A tryptophan on one strand of the target, a PAS domain-containing protein from Salinibacter, offers a broad ring for a binder to lean on. Arginines surround it, and the site continues across neighboring helices. The binder is a 63-residue minibinder. All structures and binding outcomes here are computed, not measured.

Target sequence: MSTQSVPVVFRPDRGSASETKESPHTPMLYLDRSGTIQRANESARRALEYGINDTLEPCFFSHVHGRNLHRVMRDLAHMVSHRTQRTRWLLRLRTGNGRWRWYRAMARNHLDRANARIRVQLRPL

Starting binder: LNLEGYDPDTLRDFRRYRAAGKLVARDDPDAVFTLTEAEADEMLRLLGASPYLVRFLRSRIPQ

The two are predicted to dock like this:
């Protein structure tokens, strides 16, 4: 019994940078599904007021002001369950200097990618 | 900057922040967040039990 299937016509897919790197000038955090910051680019470290040798607090939620925290946790849970692809927040975050600062944040759900991450772009206000 | 969709208390606090030259006290009692043990367990089920998340959530359950 033959089970050959005829393949769909092959079109070259370029090993595209579907993971297009964010500009180094754009503050970006890369979270795993549990909200742990797996990576922060240099612009994000500066936006969060971390010094060059400071250890970044790994838990994103630890930065988040209590008035914002329920919405942030809910939205991440919705991303993990694939109900949300992106969201925007007006957040207060505790900085590496120990003060509260306001940020516009844009979170994008890339958990379905090979390097599964939630990308959080920050803009200090 | 579009601030539509936020409650009046949040917008008032943001305007005060801007008017104060973006200076905020390091201690902010409104920054306190607590949750019940059941709520913490639910978040661990939803997000996955990482060591940092566990430590964070347990620190927010009133003793």
């Amino acid at each position: 019994m033959s089970t050959q299937s005829v393949p769909v016509v092959f079109r070259p897919d370029r090993g595209s940078a579907s993971e297009t790197k964010e500009s180094p000038h754009t503050p970006m955090l890369y979270l795993d599904r549990s909200g742990t910051i797996q990576r922060a680019n240099e612009s994000a470290r500066r936006a969060l007021e971390y010094g060059i040798n400071d250890t970044l607090e790994p838990c994103f939620f630890s930065h988040v002001h209590g008035r914002n925290l329920h919405r942030v946790m809910r939205d991440l849970a919705h991303m993990v369950s694939h109900r949300t692809q992106r969201t925007r927040w007006l957040l207060r975050l505790r900085t590496g200097n120990g003060r509260w600062r306001w940020y516009r944040a844009m979170a994008r759900n890339h958990l379905d990618r090979a390097n599964a991450r939630i990308r959080v772009q920050l803009r200090p206000l | 900057l579009n601030l539509e969709g936020y409650d009046p208390d949040t917008l008032r606090d943001f305007r005060r922040y801007r008017a104060a030259g973006k200076l905020v006290a390091r201690d902010d009692p409104d920054a306190v967040f607590t949750l019940t043990e059941a709520e913490a367990d639910e978040m661990l089920r939803l997000l996955g039990a990482s060591p940092y998340l566990v430590r964070f959530l347990r620190s927010r359950i009133p003793q």

Each candidate is made from the parent, the best design so far. Substitutions are always in the binder, and the residues they contact are the target's, including that tryptophan, Trp102.

Predicted binding with Lys22→Gln + Phe56→Ile worsens. Binder Phe56 lies against target Cys59, Phe61, Ser62 and Leu69, whereas isoleucine only grazes Cys59 and Ser62. Position 22 also loses its backbone hydrogen bond to Arg99 and its packing on Leu125. Either change could be responsible.

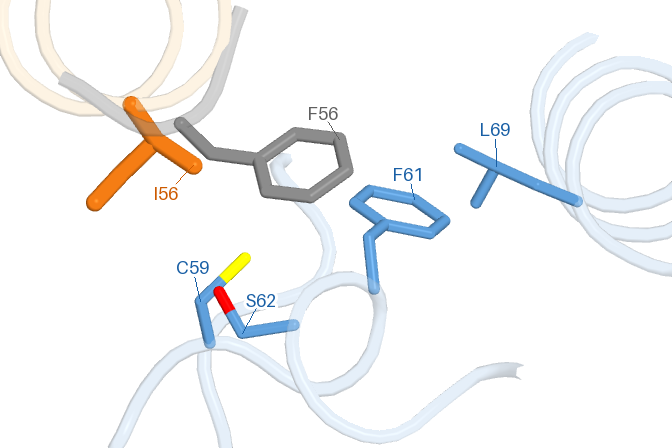
Phe56→Ile, with the old side chain gray, the new one orange, and target Cys59, Phe61, Ser62 and Leu69 blue. Throughout, dashed lines are the polar contacts of just the one model drawn; the text follows the consensus of the predictions, so the two can differ.

The expectation is that Phe33→Ala + Tyr52→His strengthens binding, and this candidate becomes the parent. Alanine keeps target Gly66 and Leu69 but releases His70 and Met73. Binder Leu35 now covers both, and Glu39 hydrogen-bonds to His70, so removing the ring may make room for neighbors. His52 keeps Pro58 and loses Thr36.

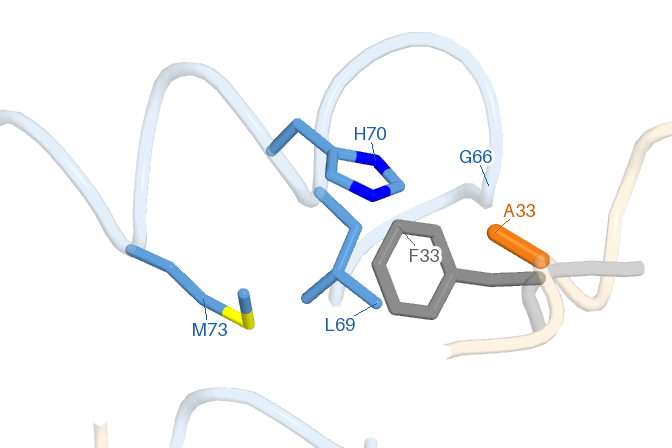
Phe33→Ala beside target Gly66, Leu69, His70 and Met73.

Ala31→Leu + Leu53→Gln yields a binder predicted to grip far less firmly than the parent. It cannot be placed reliably. In the parent, Ala31 rests on target Trp100 and Leu53 on Ser34 and Phe61, so crowding at the first site or polarity at the second may be the problem.

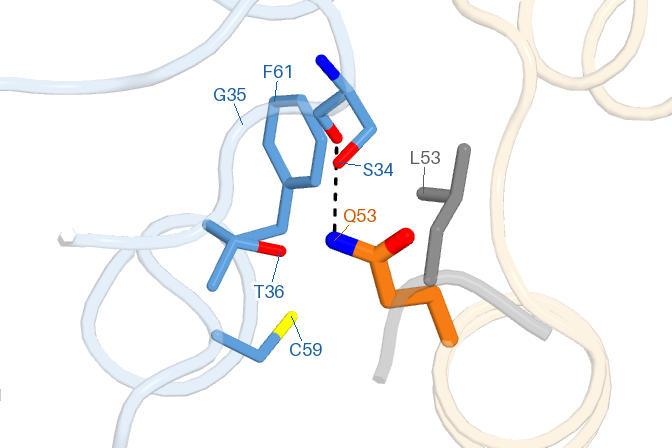
Leu53→Gln near target Ser34, Thr36, Cys59 and Phe61.

Modelled binding with Leu1→Glu + Thr34→Leu holds, and the parent stays. Glutamate gives up target Leu125, while position 34 only brushes His70 either way. New packing by binder Tyr6 and Thr10 may offset contacts lost by Tyr17 and Lys22.

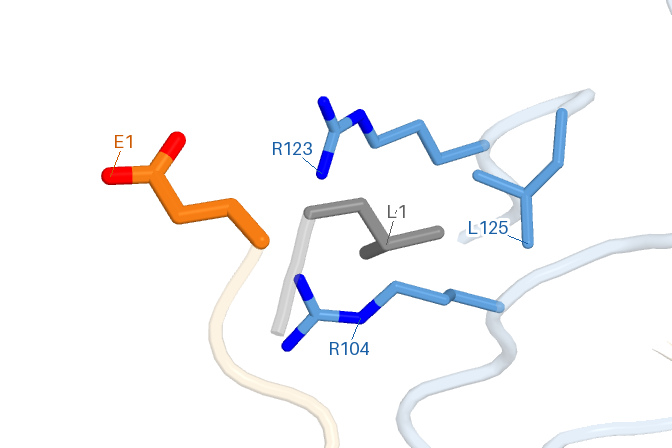
Leu1→Glu near target Arg104, Arg123 and Leu125.

The prediction is that Arg26→Lys + Val32→Thr + Ser50→His leaves binding about unchanged, so none is kept. Lys26 lets go of target Asn97 and Gly98, and position 32 remains marginal. His50 trades a hydrogen bond to Ser34 for packing on Ser34 and Thr36.

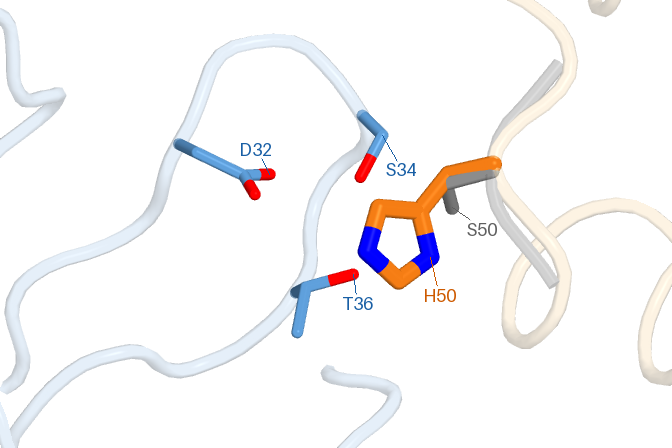
Ser50→His beside target Asp32, Ser34 and Thr36.

Ala31→Gln + Leu53→Gln + Phe56→Tyr gives a far weaker computed grip, with no dependable bound structure. Again position 31 grows and position 53 turns polar, now with an added hydroxyl at 56. The nonpolar surface around target Phe61 plausibly suits such groups poorly.

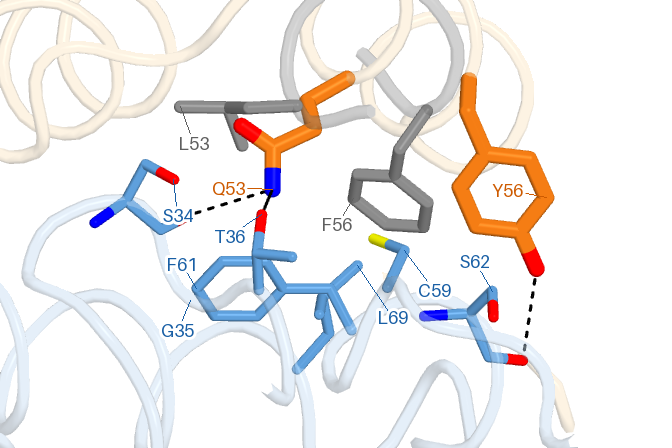
Phe56→Tyr + Leu53→Gln near target Ser34, Cys59, Phe61 and Leu69.

Predicted binding with Leu11→Val + Lys22→Tyr improves, and both carry forward. The substituted residues explain little: Val11 skims target Leu90, and Tyr22 loses Leu125. Elsewhere, binder Leu1 gains Arg104 and Tyr6 gains Arg88 and Trp89, so the benefit may be indirect.

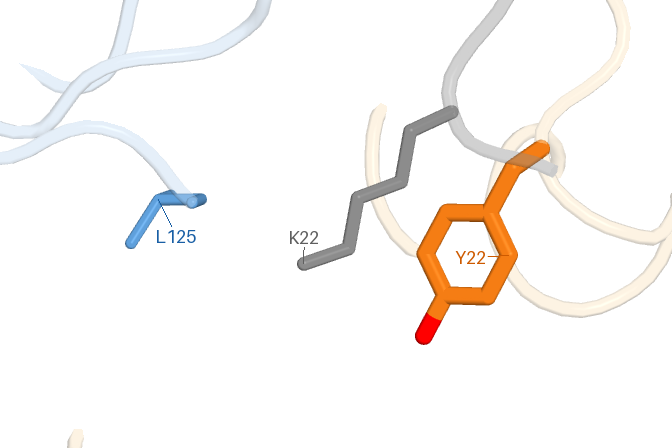
Lys22→Tyr near target Leu125.

Val11→Met + Asp30→Thr + Ala33→Gln is expected to weaken binding. Met11 has no lasting contact, Thr30 stays on target Arg67, and Gln33 reaches beyond Gly66 to Leu69 and His70. That added packing may not repay the separation of binder Leu1, Tyr6 and Asp7 from Leu125, Arg104 and Arg71, respectively.

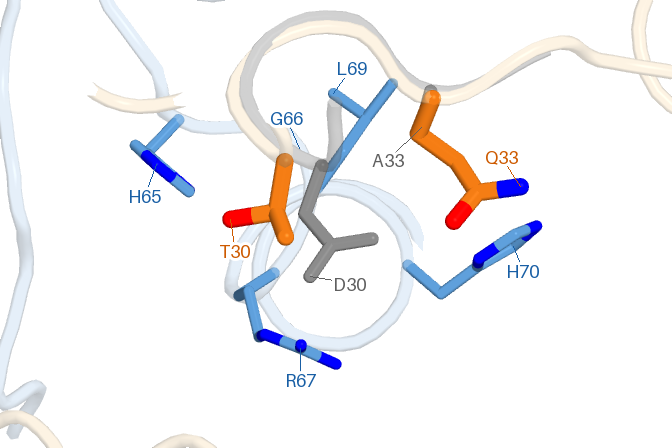
Ala33→Gln + Asp30→Thr beside target Gly66, Arg67, Leu69 and His70.

Tyr6→Phe + Leu35→His + Leu47→Ile yields a binder modelled to hold far less firmly, and its placement is uncertain. Three patches change together: parental Tyr6 lies on the target strands, Leu35 on His70 and Met73, and Leu47 against Phe61, Ala77 and Val80. Histidine's polarity or isoleucine's branching could spoil the fit.

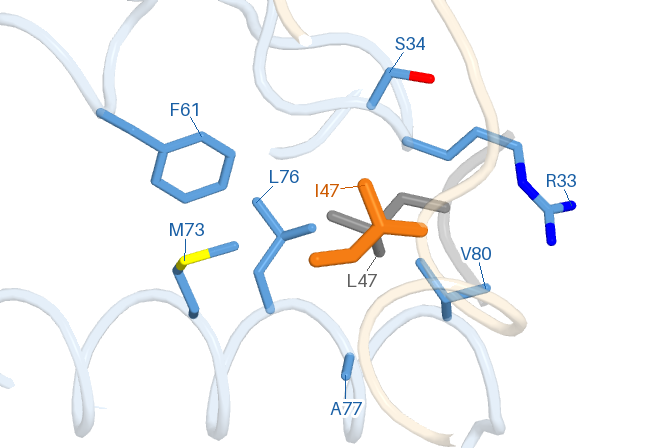
Leu47→Ile among target Arg33, Phe61, Ala77 and Val80.

Computed binding with Asp9→Glu + Val32→Ile + His52→Leu worsens. Glu9 gains a salt bridge to target Arg67, while positions 32 and 52 keep their partners. Binder Tyr6 and Asp7 lose packing on Arg104 and Arg71, which may outweigh the new charge pair.

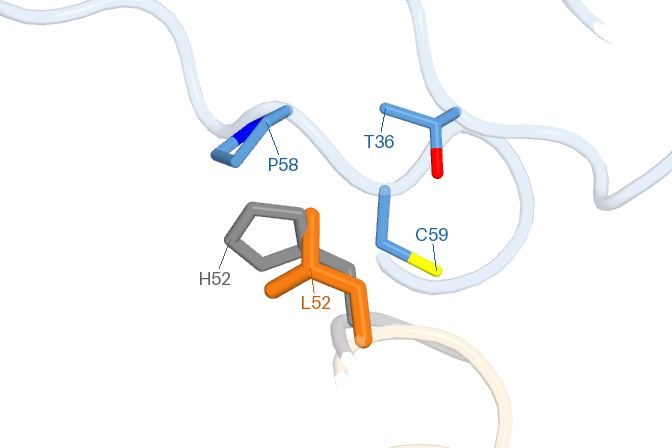
His52→Leu near target Thr36, Pro58 and Cys59.

The expectation is that Asp13→Gly + Val32→Tyr + Ser50→Gln weakens binding. Glycine forfeits salt bridges to target Arg67 and Arg92 and most contact with Trp102, and it may loosen the binder's first helix. Gln50 loses the hydrogen bond to Ser34. Tyr32 gains Arg94 and Trp100, apparently too little to compensate.

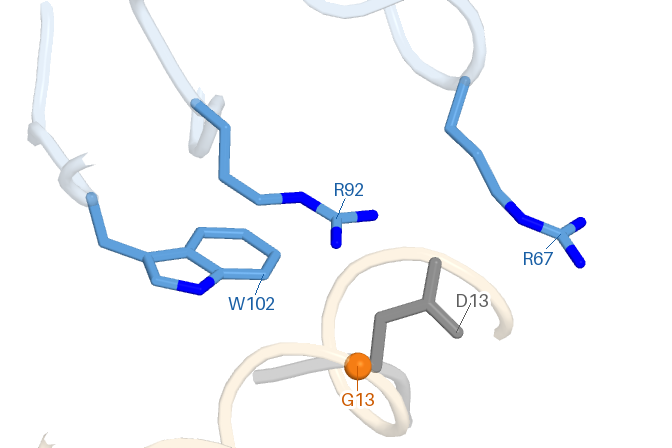
Asp13→Gly beside target Arg67, Arg92 and Trp102.

Asp28→Tyr + Leu53→Ser gives a far weaker predicted grip and no trustworthy complex. The parent's Asp28 hydrogen-bonds to target His65, and serine probably cannot replace leucine against Phe61. Every polar replacement of Leu53 so far accompanies a large drop, though never as the only substitution.

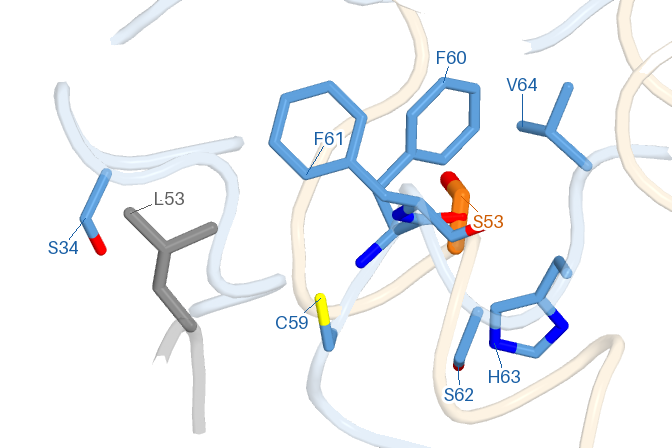
Leu53→Ser, laid onto the parent's pose, near target Ser34, Cys59 and Phe61.

Modelled binding with Tyr17→Val + Glu39→Tyr + Leu47→Trp worsens greatly. The substitutions alter residues that meet target Trp102, His70 and the patch between Phe61 and Val80. Tryptophan's double ring may be too large there, but without a reliable structure the cause stays open.

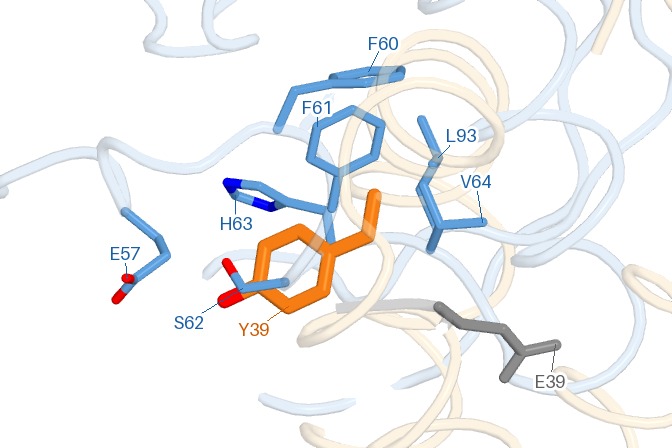
Glu39→Tyr, laid onto the parent's pose, with target Phe60, Phe61, Ser62 and His63.

The prediction is that Tyr17→Asp + Met43→Ser + His52→Tyr leaves binding about the same, and the parent stands. Asp17 adds a hydrogen bond to target Trp102, and Tyr52 regains Thr36, while the short Ser43 nearly loses Met73. Gains and losses may cancel.

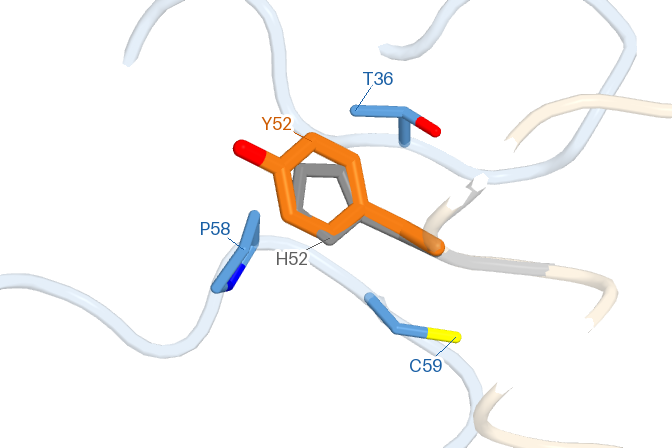
His52→Tyr beside target Thr36, Pro58 and Cys59.

Tyr6→Phe + Tyr17→Asp + Tyr22→Lys yields a binder predicted to grip more firmly, and it becomes the parent. Phe6 keeps target Arg88, Trp89, Leu90 and Arg104, so the hydroxyl seems dispensable and the earlier drop with Phe6 more likely reflects position 35 or 47. Asp17 hydrogen-bonds to Trp102 and this time also forms a salt bridge with Arg92. The restored Lys22 merely brushes Trp102, but binder Leu23 gains a backbone hydrogen bond with it.

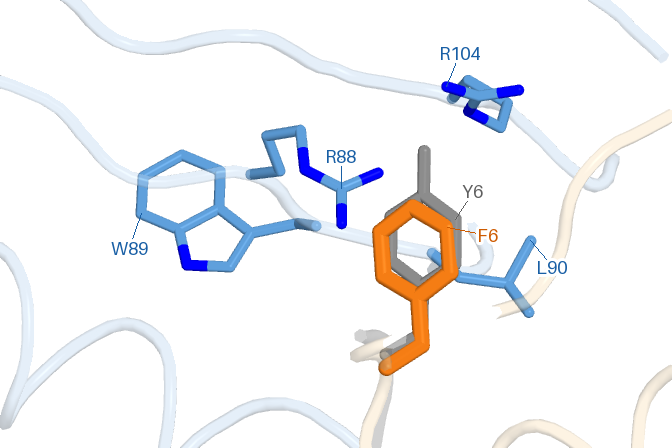
Tyr6→Phe against target Arg88, Trp89, Leu90 and Arg104.

Computed binding with Leu1→Gln + Phe14→Ala worsens. Alanine still meets target Leu90 and Trp102 but loses Leu125, and Gln1 leaves Arg104 and Leu125 for Arg123. Reduced nonpolar cover is a likely cost, as is binder Asp13's lost salt bridge to Arg92.

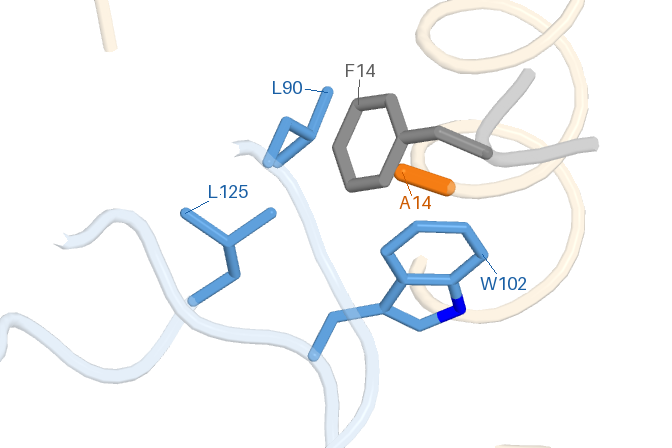
Phe14→Ala beside target Leu90, Trp102 and Leu125.

Arg26→Gln + Leu46→Ala + Leu47→Tyr is expected to leave binding roughly unchanged and is not kept. Position 26 stays peripheral, and Ala46 loses most of its contact. Tyr47 retains leucine's packing, adds target Leu76, and hydrogen-bonds to the backbone of Met73 and Ala77, perhaps making up the difference.

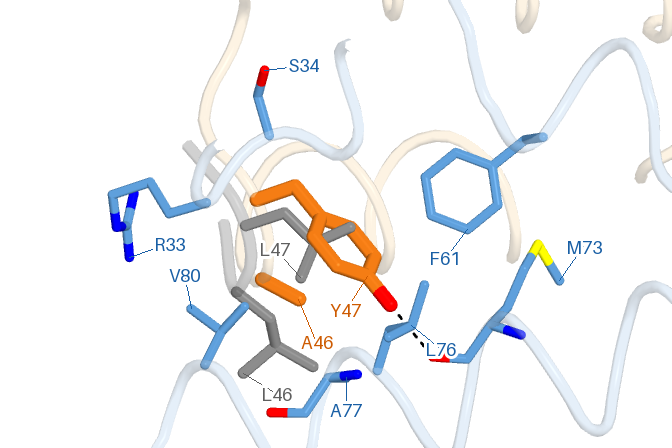
Leu47→Tyr + Leu46→Ala among target Arg33, Phe61, Met73, Leu76 and Ala77.

Gly5→Ala + Asp13→Lys gives about the same modelled grip, so the parent remains. Ala5 makes no stable contact. Lys13 brings positive charge near target Arg92, yet packs against it and Trp102, while binder Asp30 takes up a salt bridge to Arg67. Packing may therefore matter more than charge at position 13.

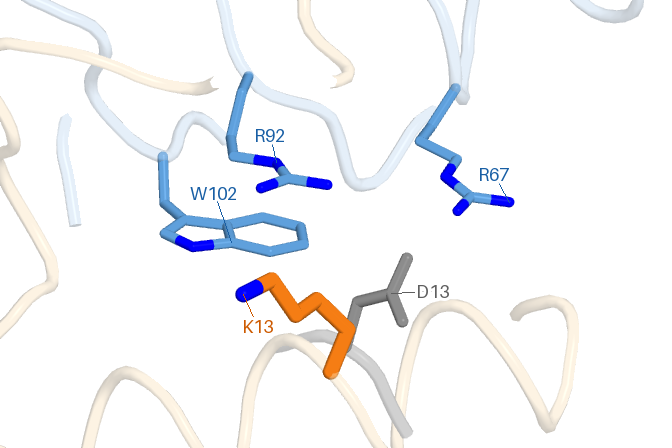
Asp13→Lys beside target Arg67, Arg92 and Trp102.

Predicted binding with Thr10→Tyr + Asp17→Trp worsens sharply. Tyr10 keeps target Leu90 but leaves Trp102 for Asn68 and Arg71. Trp17 lies against Arg92 and Trp102 without aspartate's salt bridge or hydrogen bond. Bulk seems a poor replacement for compact, polar contacts here.

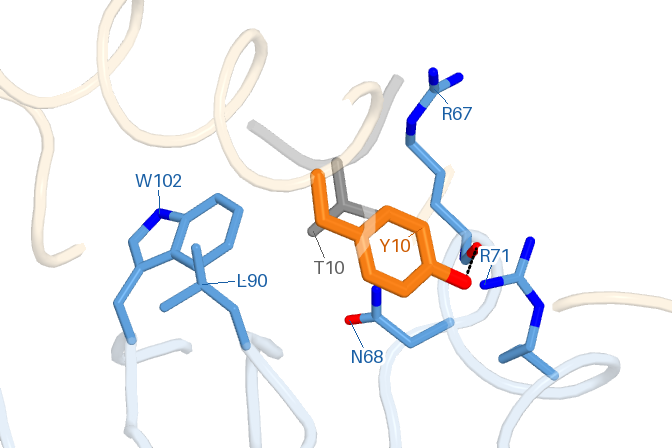
Thr10→Tyr near target Asn68, Arg71, Leu90 and Trp102.

The best design carries Tyr6→Phe + Leu11→Val + Tyr17→Asp + Phe33→Ala + Tyr52→His and is predicted to bind far better than the start.

Its sequence: LNLEGFDPDTVRDFRRDRAAGKLVARDDPDAVATLTEAEADEMLRLLGASPHLVRFLRSRIPQ

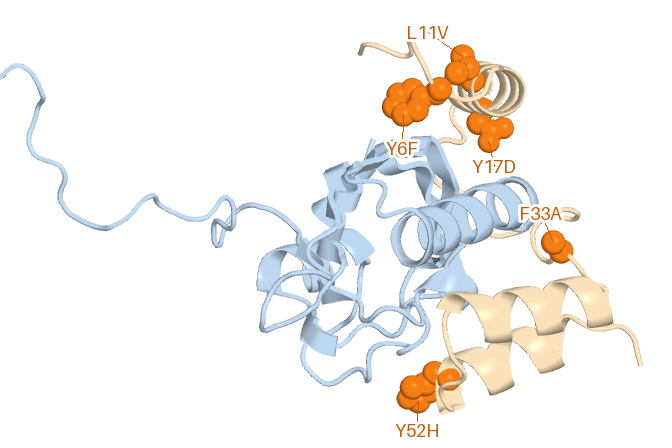
The whole complex, with the target pale blue, the binder pale orange, and side chains that differ from the start as orange spheres.

Against the target's strands, the predictions favor nonpolar cover from binder Leu1, Phe6 and Phe14, a compact Thr10, and Asp17 joining target Arg92 and Trp102. Binder position 13 appears to need a side chain that reaches Trp102, with either charge tolerated. In the binder's central loop, they favor Asp28 beside target His65 and alanines at 31 and 33, with Leu35 and Glu39 meeting target His70. Around target Phe61, they favor binder Leu53, Phe56, and leucine or possibly tyrosine at 47.

Because the substitutions come in groups, each preference is an inference. With that caution, the predictions argue against polar residues at binder positions 35 and 53, larger ones at 31 and 33, glycine at 13, isoleucine or tryptophan at 47, removing the rings at 14 and 56, and placing large aromatics at both 10 and 17.